Engineer: The surface this nanobody covers takes in part of a helix, the loop after it and an exposed strand. The target is a DUF5615 domain-containing protein from Sphingomonas, or possibly one domain of it.

Target sequence: MKLLADQNVHRRVVLRLRDAGYDVEFILETMPGRLDEQILARPDIGELVFITGDKGFGRWIFDLGLPRPLSILYSRLPQPDWADTADRLLRILEEGVAPGQMITITKDGERTKPFPLGASNG

Starting nanobody: QVQLQESGGGLVQAGGSLRLSCAASGNILSFAAMGWYRQAPGKERELVASILLNGRTYYADSVKGRFTISRDNAKNTVYLQMNSLKPEDTAVYYCAAAREIWRGGGPVPESDYTYWGQGTQVTVSS

This is the structural model for those sequences.
């Protein structure tokens, strides 16, 4: 399982996930300054679990049917709460992330919504 | 729209086994959770077992070790294997599905389940 962390993910979150043994590509390191459309245009996007603090990717998948990551982990926790964000992500990853889901992390819990079926097209 | 149809209920002797099936008319991958509830006469409906899309399962304490929930995505079906049945397991068993779920550290709340089957009777005689 490969993870792709959006540029709005705190660097310390990325480092904590890597320390736990996850394969994490950080957009600030590999694709600095690129647009959301460029992330979605990646040939490998369907193999990646995408981690972001930006709700926009959810709207694009649910509303517009654009190419999509394997799943999305969307954190609504504030940026200063990077340690809490890392802990929550590690717990979710250890439990297992099914393909085709958006998991939204909030202070009090998480919400899971499956992607629309039949929207993914190679 | 989406229909859930239970089968496999019936009369069984205490200590026996039954396997309940829940066939869905829609793709079960469109649900974040599916589960089994039961309601005995005069009692509130209670969670028996649930399974999340990621494969994580939850069981009521009263059935742990005796019941197993499983899912077959190719057959679009959820199962409840019920072993070592007791008269206290007598109830109508309902299949339920939730399209979107909330979790705050426990099982999916009953209120998230918006699709329900019509139920199948399980009667365990002593």

Numbering runs sequentially along each chain, with no antibody scheme. What do the comparisons rest on?

Analyst: Every structure is computed and every binding outcome is judged from its modelled interface, so nothing here is measured.

Engineer: The first trial is N27->F + S30->N, in the binder's CDR1. Both original residues rest against target L117.

Analyst: This is a poorer predicted binder than the start, which remains the running best. N30 reaches target P114 and L117, but F27 only grazes G122. Binder N54 also loses its hydrogen bond to target E95, which may account for the decline.

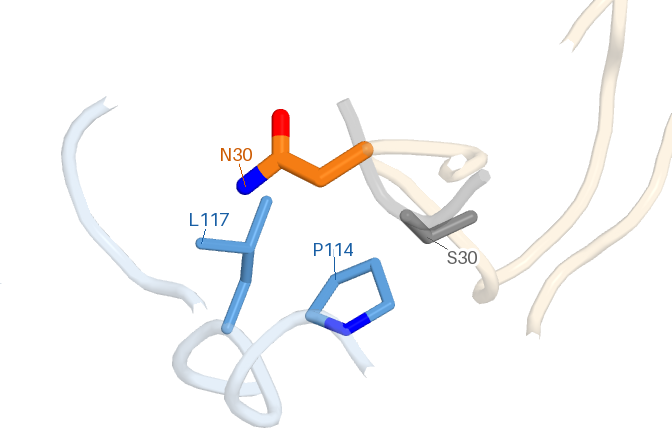
S30->N beside target P114 and L117, with the old side chain gray, the new one orange and target residues blue. Here and below, any dashes link polar atoms that lie close in one sampled model; a bond that most other predictions lack is treated as absent in the text.

Engineer: What about G104->N in CDR3? The glycine only brushes target D108 and G109.

Analyst: The predicted effect is positive, and N104 is carried forward. It lies against D108 and hydrogen-bonds to its backbone. Supplying an amide where there was no side chain probably outweighs the contact that binder W102 loses with target E110.

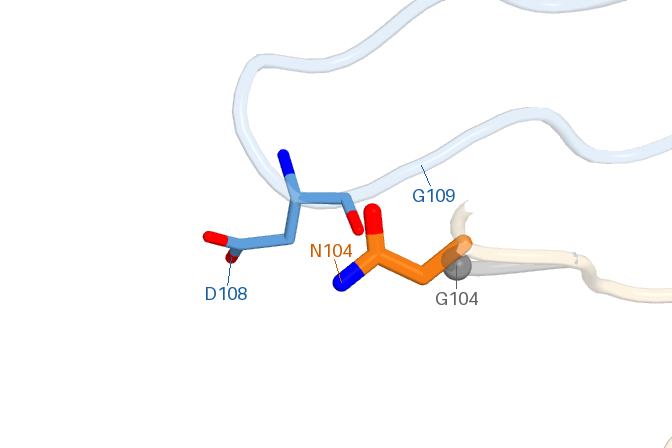
G104->N with target D108 and G109.

Engineer: Next is Y58->S + I101->F. In CDR2, Y58 skims target E95, while I101 in CDR3 leans on target T112 and pairs with its backbone.

Analyst: The pair is less likely to bind, by the model, and is dropped. F101 keeps both interactions, S58 has no stable contact, and binder N54 loses its hydrogen bond to E95. That loss may matter, but neither substitution can be singled out.

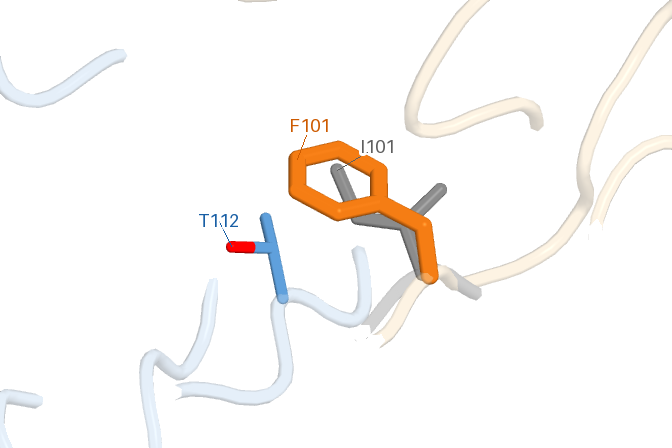
I101->F with target T112.

Engineer: And R56->Y in CDR2? The arginine lies against target E95 and forms a salt bridge with it.

Analyst: That is predicted to be advantageous, so Y56 joins the running best. The ring stays against E95, and binder L53 shifts its contact from target P114 to Q101. Binder R103 also pairs with E95, so the arginine's charge at 56 may be dispensable.

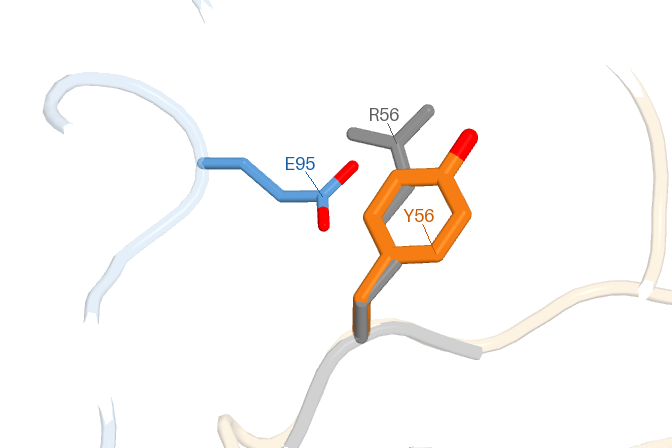
R56->Y with target E95.

Engineer: Then R103->L, in CDR3. This arginine makes a salt bridge to target E95 and a backbone hydrogen bond with target E110.

Analyst: The predicted effect is strongly negative, and R103 stays. The model cannot place the variant reliably, so there are no new contacts to read. Leucine could still pair through its backbone, which suggests that the long, charged side chain is what is missed.

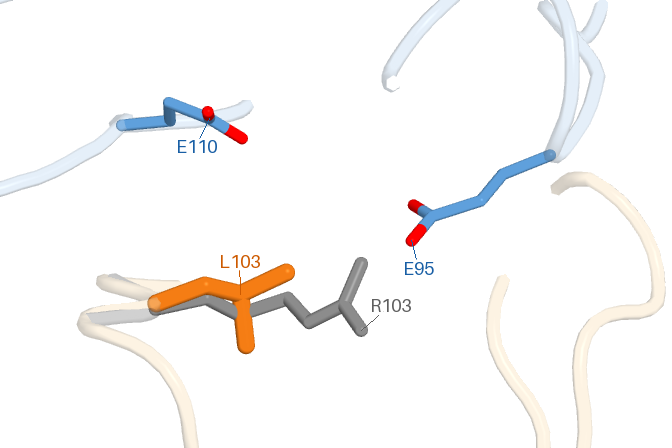
R103->L with target E95 and E110.

Engineer: How does N54->H + E100->I fare? N54 in CDR2 hydrogen-bonds to target E95 and the G96 backbone. E100 in CDR3 touches target K113 and forms a salt bridge with R111.

Analyst: It is a much poorer predicted binder and is set aside. H54 keeps the bond to E95 but loses the one to G96. I100 still touches R111 and K113, but has no charge to pair with them. Either missing polar interaction could be responsible.

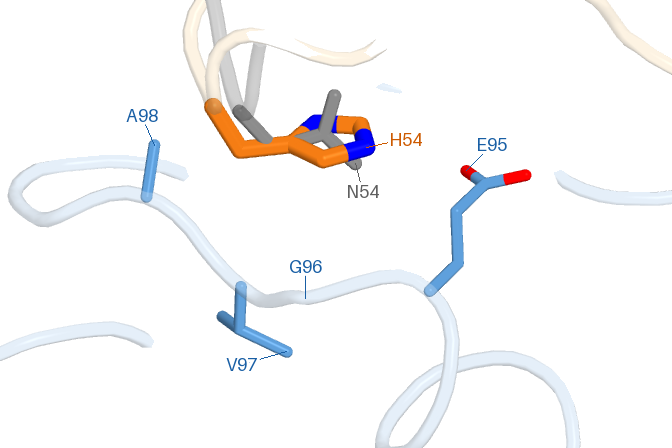
N54->H with target E95, G96, V97 and A98.

Engineer: Now A32->T + R99->K. A32 in CDR1 sits against target P114, and R99 in CDR3 makes only glancing contact with T112 and P114.

Analyst: Together they give a better predicted binder, and both are kept. T32 settles against target T112, K99 stays at the fringe, and binder N27 and S30 leave target L117. Threonine may fill the space beside the strand better, though this trial cannot divide the credit.

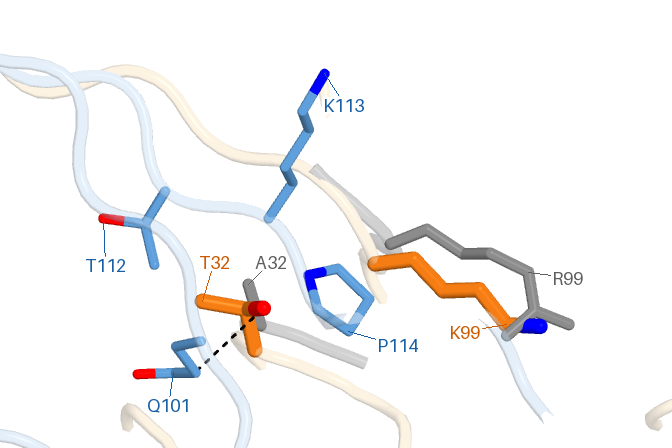
A32->T + R99->K with target Q101, T112, K113 and P114.

Engineer: What happens with S30->G + L52->F? S30 now just brushes target P114, and L52 in CDR2 is similarly faint against target E95.

Analyst: The predicted effect is negative, so neither is adopted. G30 remains marginal, F52 finds no lasting contact, and binder N54 loses its bond to E95. The larger ring might unsettle CDR2, though glycine could also loosen CDR1.

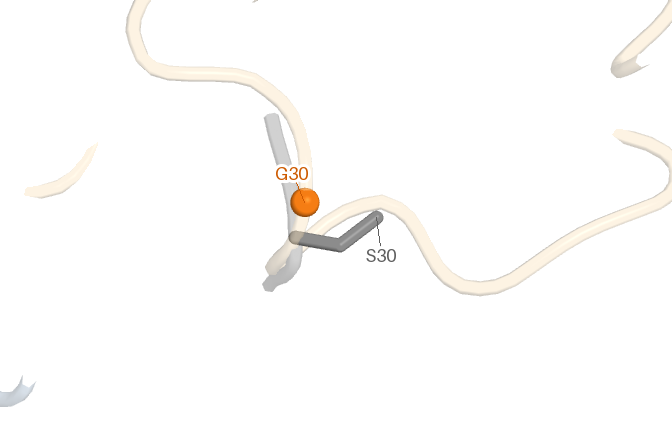
S30->G, with no target residue near enough to be drawn.

Engineer: The next trial is T32->D + L53->Q. T32 contacts target T112, and L53 in CDR2 rests on target A98.

Analyst: This is predicted to be severely damaging, and the running best stands. No dependable binding arrangement emerges. Both substitutions put more polar groups at close contacts, where shedding water could be costly, but their effects cannot be separated.

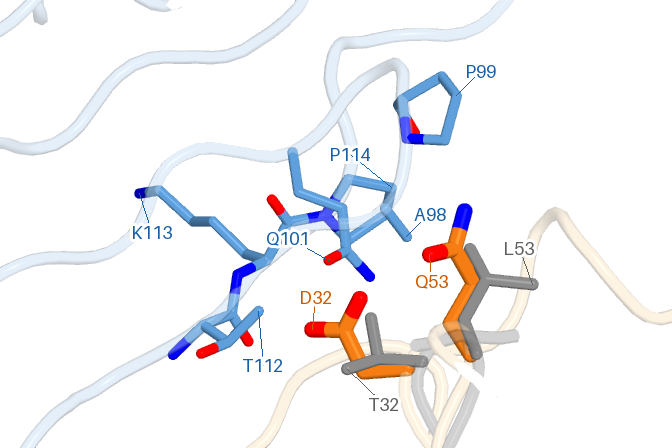
T32->D + L53->Q laid onto the earlier design's pose, with target A98, P99, Q101, T112, K113 and P114.

Engineer: And T32->L + R103->S? Again T32 is against target T112, while R103 bonds to target E95 and E110.

Analyst: By the model, this variant is far less likely to bind, and it is discarded. Its position on the target is uncertain. Replacing R103 alone has a similar effect, so losing the arginine could suffice, and we learn little about leucine at 32.

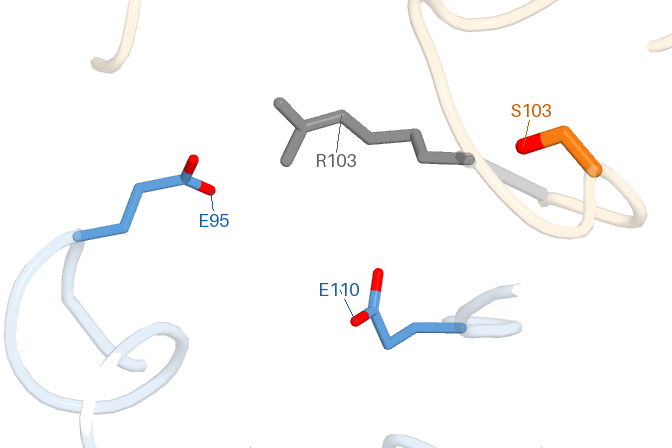
R103->S laid onto the earlier design's pose, with target E95 and E110.

Engineer: What about N54->D alone? The asparagine hydrogen-bonds to target E95 and the backbone of G96.

Analyst: The predicted effect is large and negative, so N54 remains. D54 still touches G96, but both hydrogen bonds vanish. Aspartate is nearly the same shape, yet it lacks the amide's hydrogen donor and brings negative charge near E95, which probably explains the drop.

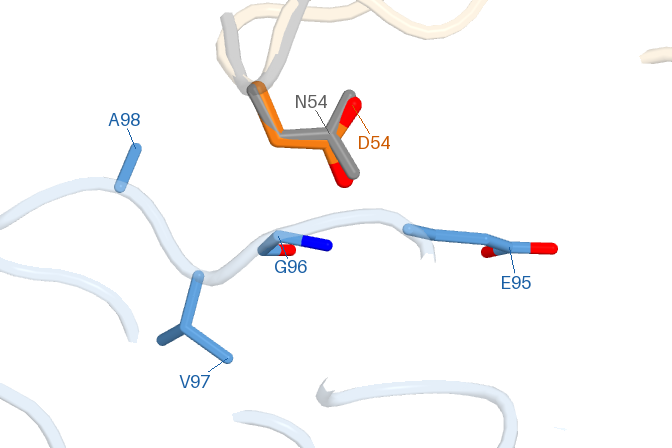
N54->D with target E95, G96, V97 and A98.

Engineer: Next comes L53->F, replacing the leucine that lies on target A98.

Analyst: Phenylalanine makes a far poorer predicted binder and is not kept. It touches target A98, P99 and Q101, so the contacts alone don't explain the result. A rigid ring may fit this loop awkwardly despite reaching more of it.

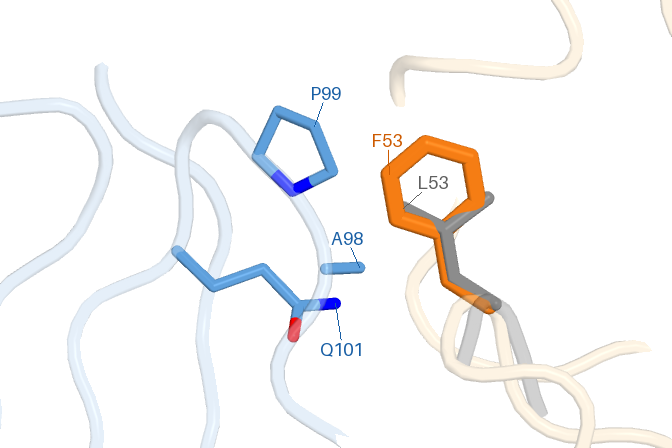
L53->F with target A98, P99 and Q101.

Engineer: And L53->N, at that same contact with target A98?

Analyst: It is predicted to be damaging, though less so than phenylalanine, and L53 stays. N53 keeps the A98 contact and adds a hydrogen bond to target Q101. That bond apparently does not repay the loss of a nonpolar side chain against alanine.

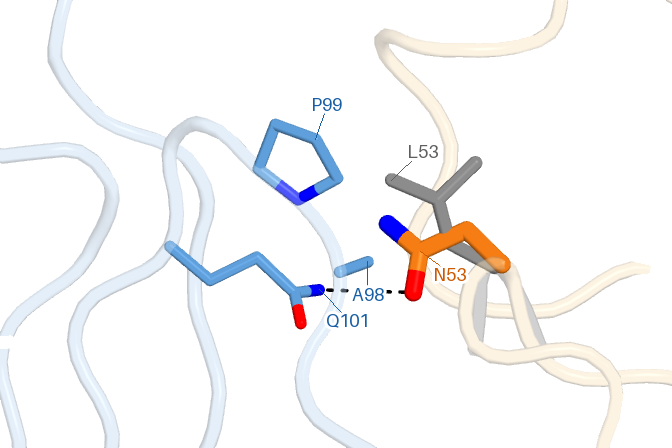
L53->N with target A98, P99 and Q101.

Engineer: Back in CDR1, what does S30->I do? The serine hardly reaches target P114.

Analyst: It is predicted to be tolerated, with essentially no change, so the running best keeps serine. I30 only skims target P114 and L117. The position probably lies too far out for the extra nonpolar surface to count.

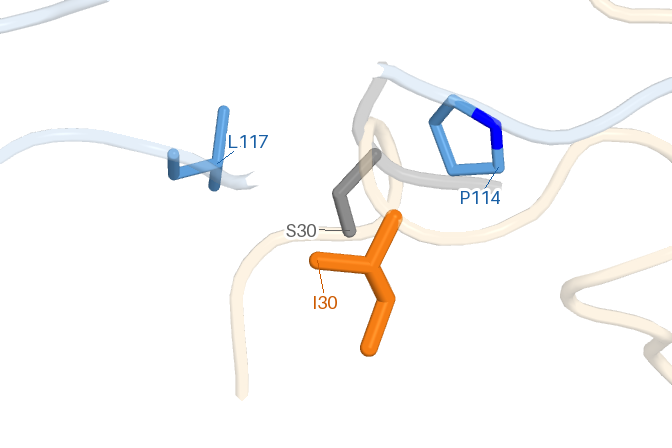
S30->I with target P114 and L117.

Engineer: Then T32->A, which swaps the threonine against target T112 for the starting residue.

Analyst: The reversion is a poorer predicted binder, so T32 is retained. A32 makes only faint contact with target Q101, T112 and P114. Since K99 is unchanged, this isolates a benefit from threonine, probably its extra reach toward T112.

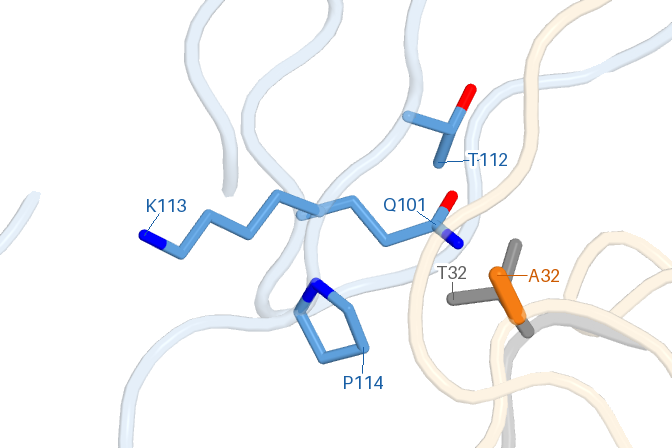
T32->A with target Q101, T112, K113 and P114.

Engineer: How about L53->Y, again in place of the leucine on target A98?

Analyst: The model makes it much less likely to bind, and it is rejected. Y53 touches target A98 and Q101, while neighboring binder N54 loses its hydrogen bond to target E95. As with phenylalanine, the ring seems a poor fit.

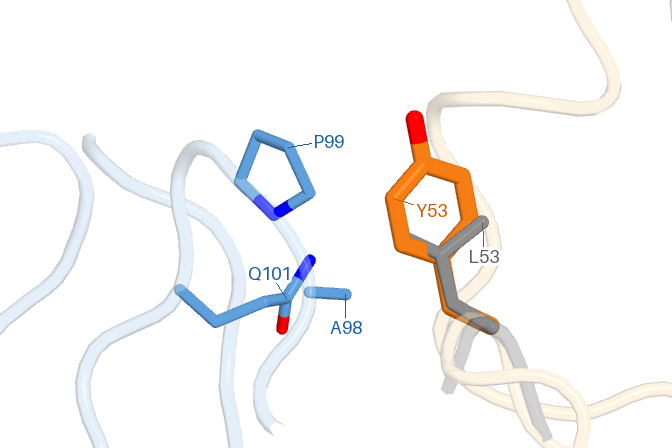
L53->Y with target A98, P99 and Q101.

Engineer: Now I101->N + N104->K. I101 has side-chain and backbone contact with target T112, and N104 hydrogen-bonds to the backbone of target D108.

Analyst: The predicted effect is heavily negative, and neither goes forward. N101 keeps the backbone bond but loses the packing, while K104 touches D108 and G109 without the hydrogen bond. Binder R103 ends up near the like-charged target R91, and N54 loses its bond to E95. The disturbance seems to spread, and either substitution could cause it.

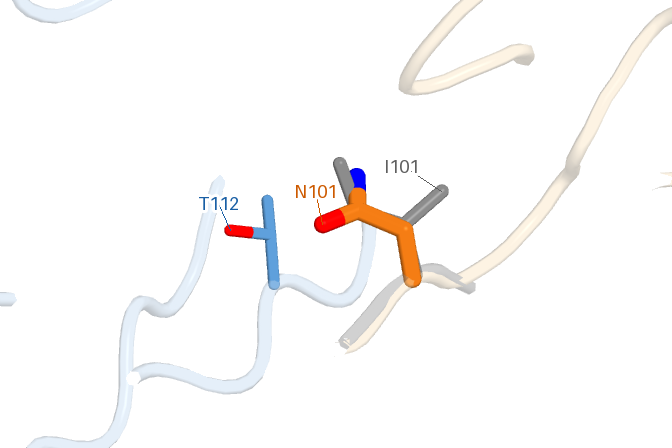
I101->N with target T112.

Engineer: What of L52->F + L53->M? L52 grazes target E95, and L53 lies against target A98.

Analyst: That is predicted to be very damaging, leaving the running best unchanged. F52 has no consistent contact, M53 touches A98 and Q101, and binder N54 loses its bond to E95. The earlier F52 variant loses that bond too, so methionine cannot take the blame alone.

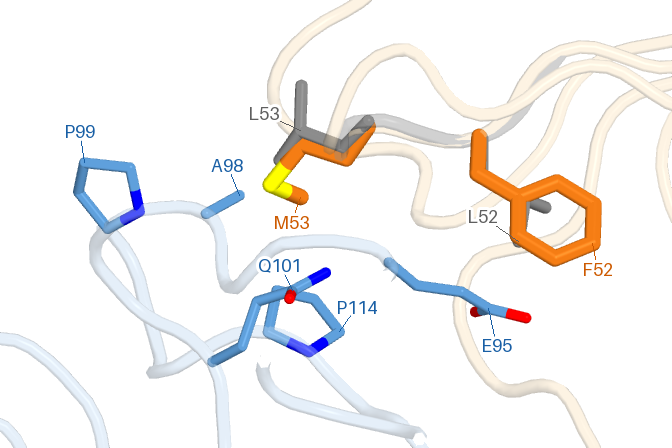
L53->M + L52->F with target E95, A98, P99, Q101 and P114.

Engineer: Which design comes out best overall?

Analyst: The one carrying A32->T + R56->Y + R99->K + G104->N. It is a far better predicted binder than the start, with a confidently modelled interface.

Final nanobody: QVQLQESGGGLVQAGGSLRLSCAASGNILSFTAMGWYRQAPGKERELVASILLNGYTYYADSVKGRFTISRDNAKNTVYLQMNSLKPEDTAVYYCAAAKEIWRNGGPVPESDYTYWGQGTQVTVSS

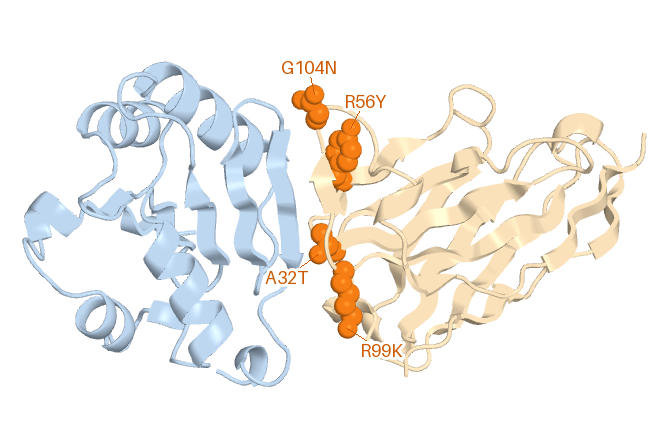
The whole final complex, with the target pale blue, the binder pale orange and side chains that differ from the start as orange spheres.

Engineer: So what does this target want from a binder?

Analyst: The predictions favor a CDR3 that runs along the target's strand, with binder I101 and R103 pairing with the backbone of T112 and E110. Around them, acidic E100 meets target R111, aromatic W102 covers D108 through R111, and the amide of N104 bonds to the D108 backbone. The case for E100 and I101 is less direct, since they change only in paired substitutions, and W102 is never varied.

At target E95, the model favors positive charge from binder R103, a neutral hydrogen donor at N54 that also reaches G96, and the ring of Y56. It prefers leucine at binder 53 against target A98, and threonine at 32 against T112, while position 30 looks peripheral.

The changes predicted to be worth avoiding are removing R103, placing an acid at 54, and putting an aromatic or polar residue at 53. Many poorer predicted binders also lose the bond from N54 to E95, so extra contacts that displace it look like a bad trade.